Nanobody edits against a Shimia DUF6477 family protein

The starting design was a 112-residue nanobody (VHH) modelled against a DUF6477 family protein from Shimia. Nothing was measured in a lab: the structures were predicted, and every effect was judged from the computed interface.

Target sequence: MQDILAKLDRLNRPRLLVRAAKAGATEYARDQDLRRHISHRNLPQYSEALSYLYELENTVDQQRRNGSAAYSIVKHIDLLIAMLGEAQLLRATQSF

Starting nanobody: EVQLVESGGGLVQAGGSLRLSCVASGIDIGTAPIAWYRQPPGNERDWVATIIRTKLWYADSVKGRFTVSRDNAKNTLYLQMNSLEPEDTATYYCWDILNDIWGQGTLVTVSS

Predicted starting complex, target first:
Amino acid sequence: MQDILAKLDRLNRPRLLVRAAKAGATEYARDQDLRRHISHRNLPQYSEALSYLYELENTVDQQRRNGSAAYSIVKHIDLLIAMLGEAQLLRATQSF
Amino acid sequence: EVQLVESGGGLVQAGGSLRLSCVASGIDIGTAPIAWYRQPPGNERDWVATIIRTKLWYADSVKGRFTVSRDNAKNTLYLQMNSLEPEDTATYYCWDILNDIWGQGTLVTVSS
């Protein structure tokens, strides 16, 4: 399975993180919120952005699992917000 | 404390090659998400390449000419730059994405 949406559906994260991210994603604004993670001059298309975010989120989740002092719950939630927002946008383009 | 130090910049003729180094301390270069950026004179920083885990991304303007690699033993990230063009003239920076730490940069000048 190589579909990025399928990979996102298989993510297993603590419910508190997911709940906070879902709440934050209701106000997701691509031009503001995505640029905190991807500082490219031109923002990538939804699936490419998701691939990038997926790799970043896996790294941060590994920090959480390992108890790393570098782990930041705020940064983790912000990253999950962007992933949910981009996923919603990608799904909207595929509904037709 | 996380520190990144770039080196390897210099003057090179168009068509030439140069390898930049980003030496890390306080993080493990083998696992850290790192990006290369460049700032041309008088312009904003522009993205060049990113490595996260085992995946690499390159800006269209450098694809096929630039290659990112790691040397975990030296805790160093490399940017191999081939077929250099005058438009590649810039100060090159490495960026620790998750810690938001930038190096001080290394200047690359490509002359025709």
């Amino acid at each position: 399975m190589q579909d990025i949406l399928a990979k996102l559906d298989r993510l297993n994260r603590p419910r508190l993180l997911v709940r906070a991210a879902k709440a934050g994603a209701t106000e997701y604004a691509r031009d503001q919120d995505l640029r905190r993670h991807i500082s490219h001059r031109n923002l990538p298309q939804y699936s490419e952005a998701l691939s990038y975010l997926y790799e970043l989120e896996n790294t941060v989740d590994q920090q959480r699992r390992n108890g790393s002092a570098a782990y930041s719950i705020v940064k983790h939630i912000d990253l999950l917000i962007a992933m949910l927002g981009e996923a919603q946008l990608l799904r909207a383009t595929q509904s037709f | 404390e996380v520190q990144l130090v770039e080196s390897g910049g210099g003057l090179v003729q168009a068509g030439g090659s140069l390898r930049l180094s980003c030496v890390a301390s306080g993080i493990d270069i083998g696992t850290a998400p790192i990006a290369w950026y460049r700032q041309p004179p008088g312009n904003e920083r522009d993205w060049v390449a990113t490595i996260i885990r085992t995946k690499l991304w390159y800006a269209d303007s450098v694809k096929g000419r630039f290659t990112v690699s790691r040397d975990n033993a030296k805790n160093t990230l490399y940017l191999q730059m081939n077929s250099l063009e005058p438009e590649d003239t810039a100060t090159y920076y490495c960026w620790d994405i998750l810690n938001d730490i930038w190096g001080q940069g290394t200047l690359v000048t490509v002359s025709s």

Numbering runs sequentially along each chain and follows no antibody scheme. The nanobody lay along a target helix and reached a neighbouring loop. On the helix, binder Thr50, Ile52, Lys55 and Trp57 of CDR2 gathered around target Tyr52, Glu55 and Leu56, while binder Arg53 made a salt bridge to Glu55. Binder Pro33 of CDR1 rested on target Leu56 and Thr59, and binder Leu98 of CDR3 met target Thr59, Val60 and Lys75. At the loop, framework residues Tyr37, Trp47 and Asp46 engaged target Ser39, His40 and Arg41, respectively.

Each mutant carried one binder edit and was compared with the working design, the best found up to that point.

Mutant 1. P33R, in CDR1, ranked far worse and was dropped. The proline had laid its compact ring against target Leu56 and Thr59, whereas with arginine the nanobody could not be placed reliably. A long, charged side chain probably fitted poorly on this close, largely nonpolar patch.

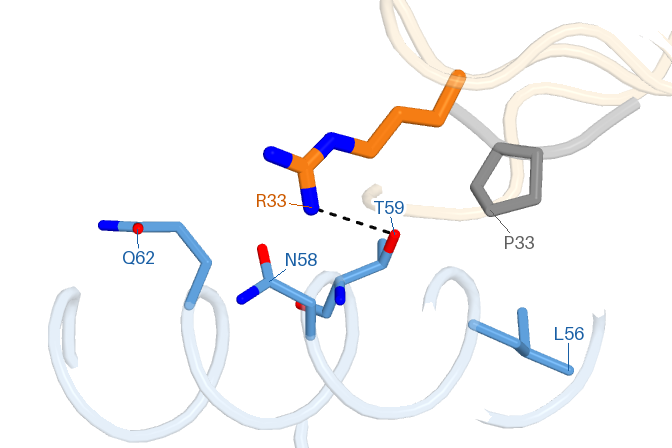
P33R near target Leu56, Asn58, Thr59 and Gln62, with the old side chain gray, the new one orange and target residues blue. Only one of the repeated predictions is pictured each time, with dashes for its possible hydrogen bonds; only those that persist from model to model count as bonds in the text.

Mutant 2. R53G, in CDR2, left the ranking about level, so the working design stood. Glycine gave up the arginine's salt bridge to target Glu55 and its contact with Asn58. Elsewhere, binder Thr50 gained a hydrogen bond to target Tyr52 and binder Ile97 reached target Leu56, while binder Ile52 lost touch with Tyr52. The salt bridge seemed dispensable, perhaps because water competes well for exposed charges.

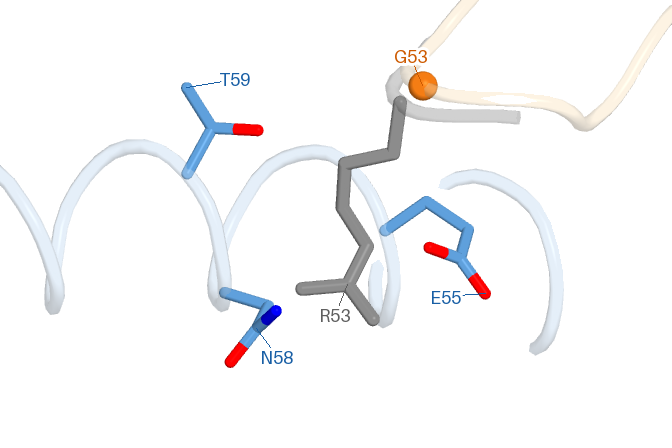
R53G beside target Glu55, Asn58 and Thr59.

Mutant 3. R53I also ranked about the same and was not kept. Isoleucine found no lasting partner in place of target Glu55 and Asn58, and the surrounding contacts shifted as they had with glycine. Nonpolar bulk at this position apparently offered nothing.

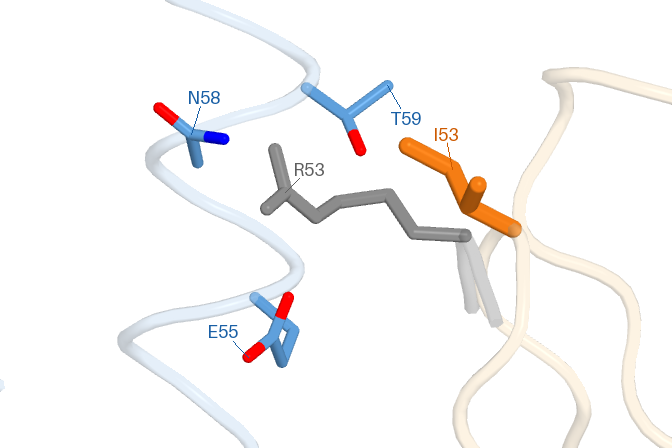
R53I with target Glu55, Asn58 and Thr59.

Mutant 4. W57I, in CDR2, was expected to hurt binding and was discarded. Tryptophan had covered target Tyr52 and Glu55, and with isoleucine the predicted arrangement became uncertain. Both side chains are hydrophobic, so the likely loss was the flat aromatic face, which a branched chain cannot supply.

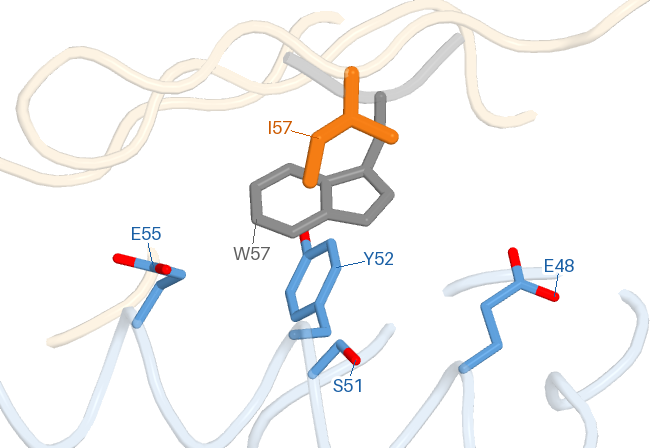
W57I near target Glu48, Ser51, Tyr52 and Glu55.

Mutant 5. N99I, in CDR3, made no clear difference to the ranking, and asparagine stayed. It had only grazed target Ala70 and Lys75, and isoleucine made no persistent contact. Binder Ile97 and Leu98 picked up target Leu56 as binder Pro33 let go of target Thr59. Position 99 appeared to lie on the fringe of the site.

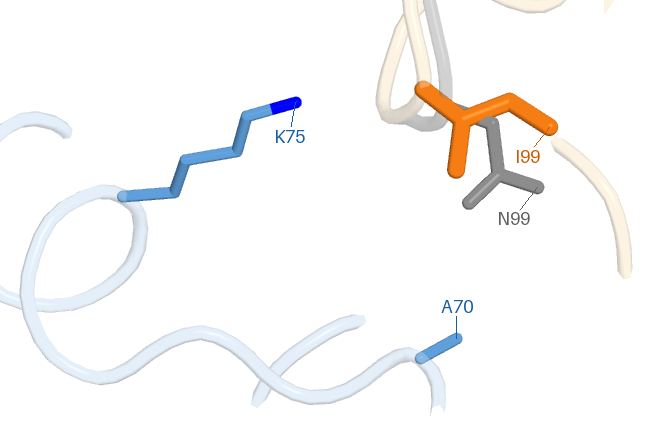
N99I alongside target Ala70 and Lys75.

Mutant 6. T31D, in CDR1, ranked level with the working design and was set aside. Threonine and aspartate each just brushed target Thr59, leaving the added charge without an evident partner. A hydrogen bond from binder Thr50 to target Tyr52 appeared again, with no overall benefit.

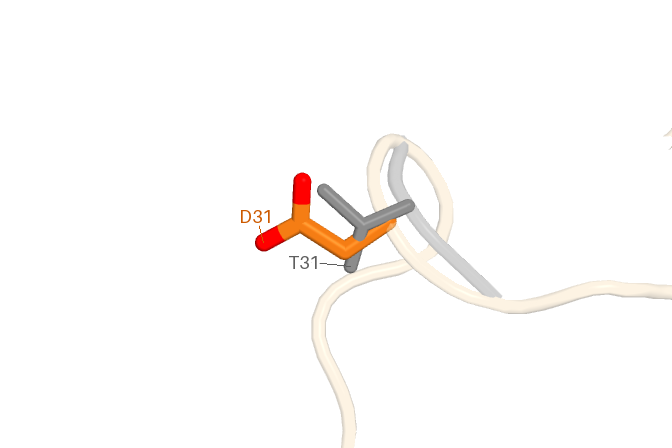
T31D, with no target residue close enough to be drawn.

Mutant 7. T50S, in CDR2, ranked better and became the working design. Threonine had leaned against target Tyr52; serine kept that contact and added a hydrogen bond to it, while binder Ile97 reached target Leu56. Shedding a methyl group may have let the hydroxyl sit more comfortably. Both new contacts had also appeared in mutants that ranked no better, however, so they did not fully explain the gain.

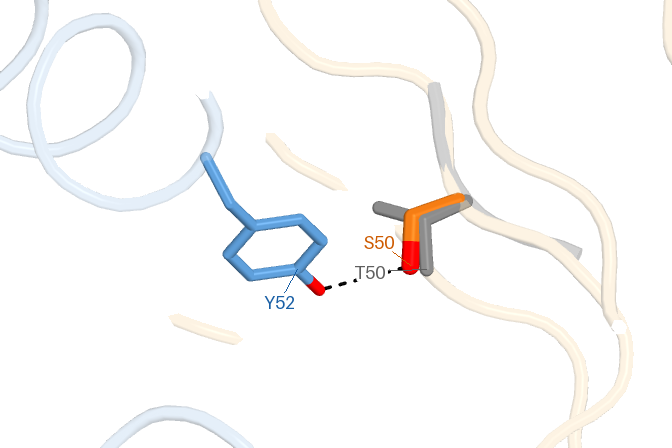
T50S next to target Tyr52.

Mutant 8. A59Y, in CDR2, was expected to help binding greatly and was carried forward with Ser50. Alanine had made no consistent contact, but the tyrosine ring reached target His40. Binder Asp46 also gained contact with His40 and a hydrogen bond to the backbone of target Arg41, while binder Trp47 traded His40 for target Ile38. The added ring probably filled a gap and helped seat the target loop against the framework.

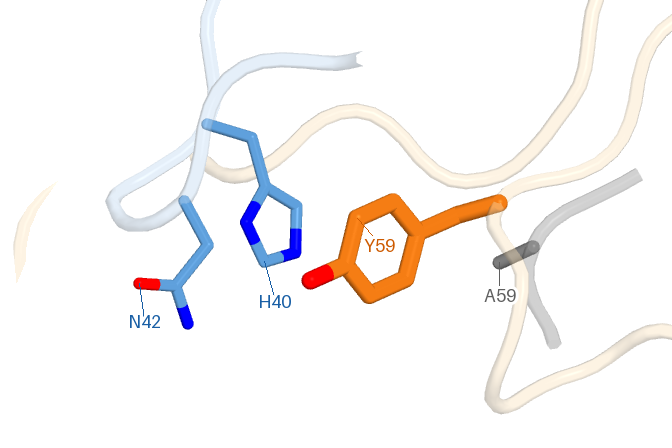
A59Y near target His40 and Asn42.

Mutant 9. T31N ranked about the same, so threonine remained. Neither side chain held a contact with the target in this background, although binder Leu98 gained one with target Leu56. Together with the aspartate result, this suggested that position 31 contributed little.

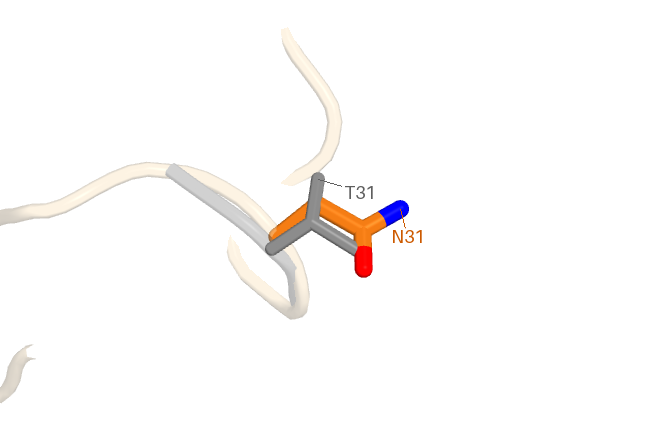
T31N, shown without target residues because none lay near enough.

Mutant 10. The CDR2 edit I52N ranked far worse and was rejected. Isoleucine had nestled among target Tyr52, Glu55 and Leu56, and the asparagine mutant gave no dependable binding arrangement. The two are similar in size, which pointed to polarity as the problem: an amide is costly to bury without hydrogen-bond partners.

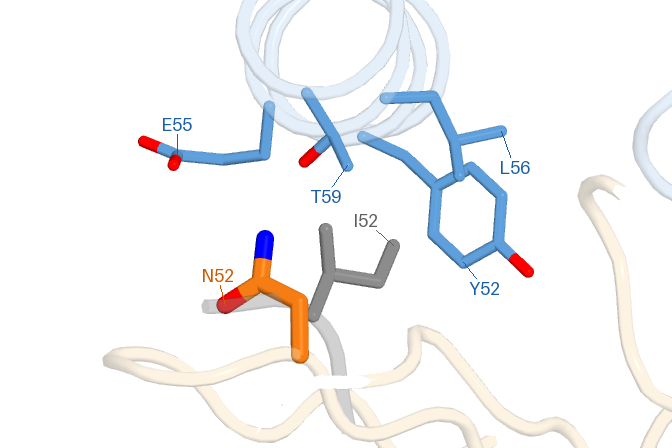
I52N laid onto the earlier design's pose, with target Tyr52, Glu55, Leu56 and Thr59.

Mutant 11. K55H, in CDR2, was expected to hurt binding, and lysine was retained. Both residues lay against target Glu55, so the contacts alone did not account for the drop. Lysine's flexible, positively charged chain may have suited the acidic neighbour better than a shorter, mostly neutral histidine.

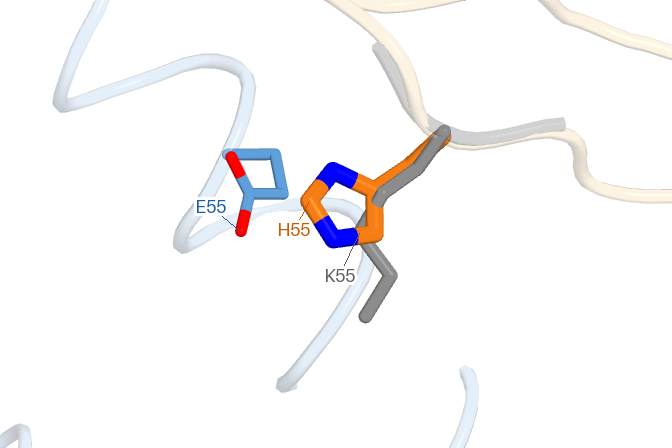
K55H beside target Glu55.

Mutant 12. Y59W brought no clear change in rank and was not adopted. Tryptophan kept tyrosine's contact with target His40, added a hydrogen bond to it and spread over Asn42, Leu43 and Pro44. Binder Leu98 also met target Leu56. The broader footprint earned nothing, suggesting that an aromatic ring at His40 already supplied most of the benefit.

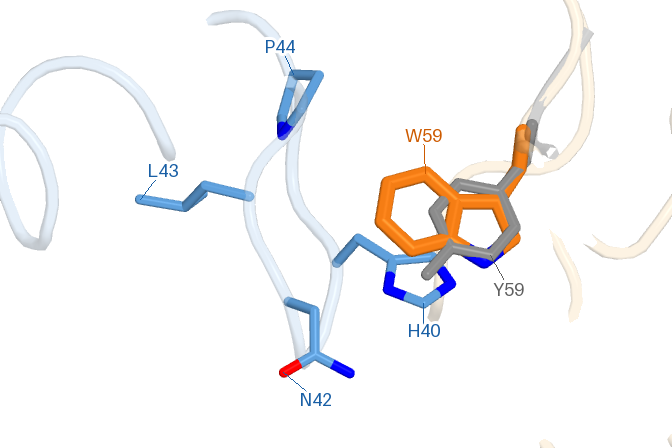
Y59W with target His40, Asn42, Leu43 and Pro44.

Mutant 13. S50Y ranked about even, and serine stayed. Tyrosine still touched target Tyr52 but lost serine's hydrogen bond to it, reaching instead to hydrogen-bond with target His40 and the Ser39 backbone. In the framework, binder Tyr37 and Trp47 gained hydrogen bonds to His40, and binder Glu44 met target Arg41. Binder Asp46 lost His40, however, and Trp47 lost target Ile38 and its backbone bond with Ser39. Gains and losses at the loop seemed to cancel.

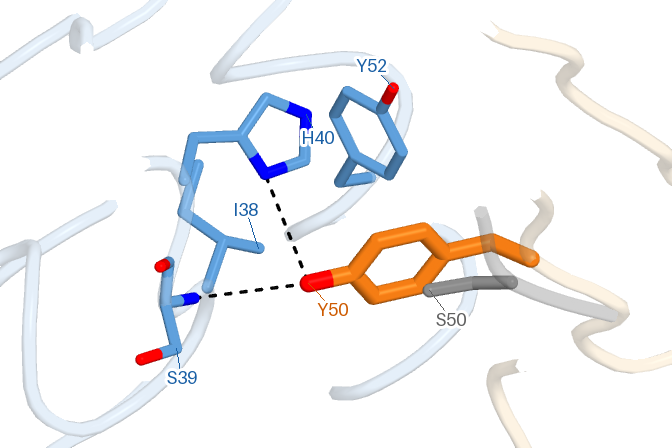
S50Y among target Ile38, Ser39, His40 and Tyr52.

Mutant 14. Y59R ranked far worse and was dropped. Arginine did not maintain tyrosine's contact with target His40 or find another. Binder Trp47 returned to His40, binder Asp46 lost both His40 and its bond to the target Arg41 backbone, and binder Tyr37 lost its bond to the target Ser39 backbone. Length evidently could not replace a ring, and positive charge may have been unwelcome near Arg41.

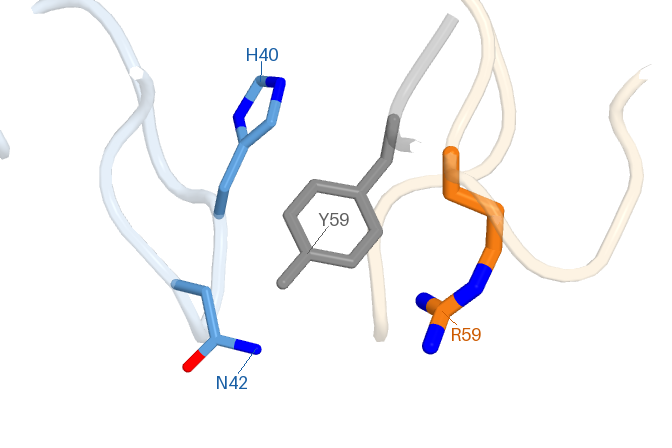
Y59R near target His40 and Asn42.

Mutant 15. R53H was expected neither to help nor to hurt, leaving the working design unchanged. Histidine exchanged the salt bridge with target Glu55 and the contact with Asn58 for a hydrogen bond to target Thr59. Like glycine and isoleucine before it, it indicated a tolerant position.

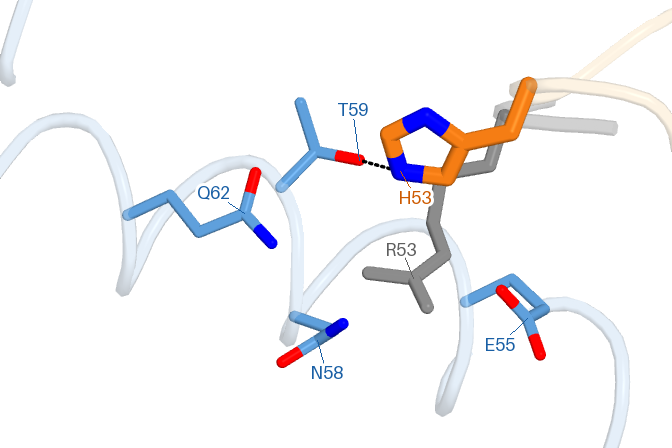
R53H with target Glu55, Asn58, Thr59 and Gln62.

Mutant 16. W57F ranked better and joined Ser50 and Tyr59 in the working design. Phenylalanine lay against target Ser51, Tyr52 and Glu55, just as tryptophan had in this background, so the contacts did not reveal the reason. The smaller ring may have fitted the helix more neatly while preserving the aromatic face that isoleucine lacked.

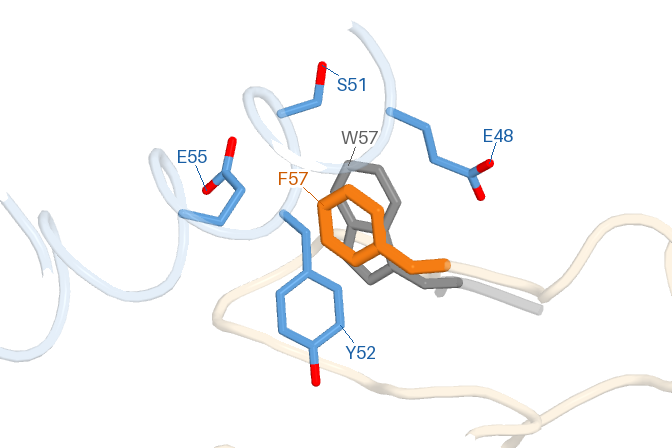
W57F near target Glu48, Ser51, Tyr52 and Glu55.

Mutant 17. Y59W, now tried alongside Phe57, again ranked about the same and was not kept. Tyrosine by this point touched target His40 and hydrogen-bonded to the Asn42 backbone. Tryptophan bonded to His40 instead and extended across Asn42, Leu43 and Pro44. Either ring appeared to serve the loop about equally well.

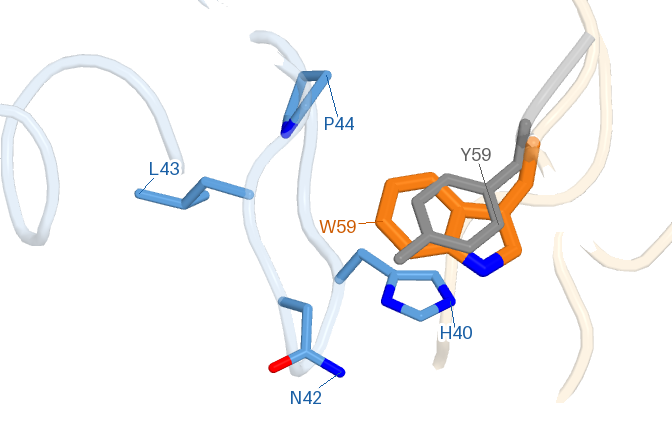
Y59W in the Phe57 background, with target His40, Asn42, Leu43 and Pro44.

Mutant 18. I52R was expected to hurt binding severely, and isoleucine stayed. With arginine in the spot between target Tyr52, Glu55 and Leu56, the complex could no longer be modelled with confidence. Any attraction to Glu55 was apparently insufficient. As with asparagine, the likely cause was a polar group where a nonpolar fit was needed.

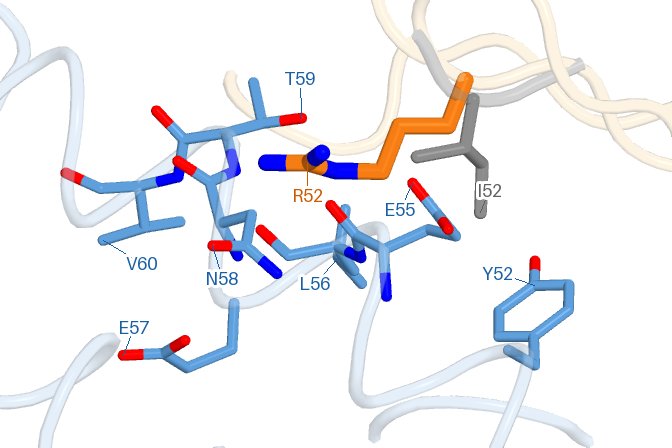
I52R laid onto the earlier design's pose, with target residues including Tyr52, Glu55, Leu56 and Thr59.

Mutant 19. S50Y, repeated with Phe57 present, ranked far worse and was discarded. Tyrosine touched target Tyr52 without serine's hydrogen bond, and this time formed no bonds to the loop. Binder Asp46 lost target His40 and the Arg41 backbone, and binder Trp47 lost target Ile38. The bulky ring seemed to disturb the loop in both backgrounds, but only with Trp57 had new contacts compensated.

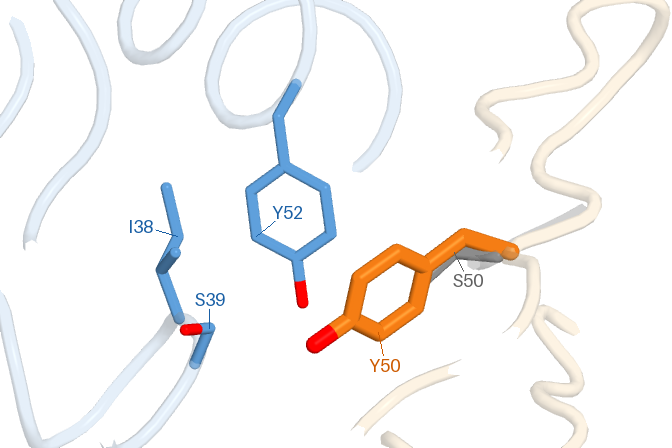
S50Y in the Phe57 background, with target Ile38, Ser39 and Tyr52.

The best design overall was mutant 16, carrying T50S, W57F and A59Y. It ranked far better than the start, and its interface was predicted with confidence.

Final nanobody: EVQLVESGGGLVQAGGSLRLSCVASGIDIGTAPIAWYRQPPGNERDWVASIIRTKLFYYDSVKGRFTVSRDNAKNTLYLQMNSLEPEDTATYYCWDILNDIWGQGTLVTVSS

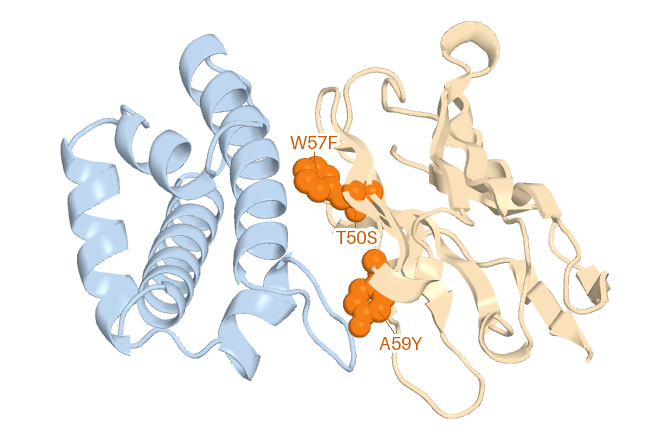
The whole final complex, with the target pale blue, the binder pale orange and the side chains that differ from the start as orange spheres.

The predictions favored a binder that held both the target's helix and its loop. Against helix residues Tyr52, Glu55 and Leu56, they favored nonpolar isoleucine at binder position 52, an aromatic ring at 57 (phenylalanine over tryptophan), a small serine at 50 and lysine over histidine at 55. Binder Pro33, Ile97 and Leu98 completed the cover over target Leu56, though the latter two were never varied.

At the loop, the largest predicted gain came from an aromatic residue at binder position 59 facing target His40, with tyrosine and tryptophan comparable. Framework residues Tyr37, Asp46 and Trp47, also unvaried, held target Ile38 through Arg41 alongside it. Binder positions 31, 53 and 99 tolerated every replacement tried.

The predictions argued against arginine at binder positions 33, 52 and 59, asparagine at 52, isoleucine at 57, and tyrosine at 50 combined with Phe57. They also gave no reason to pursue extra contacts for their own sake.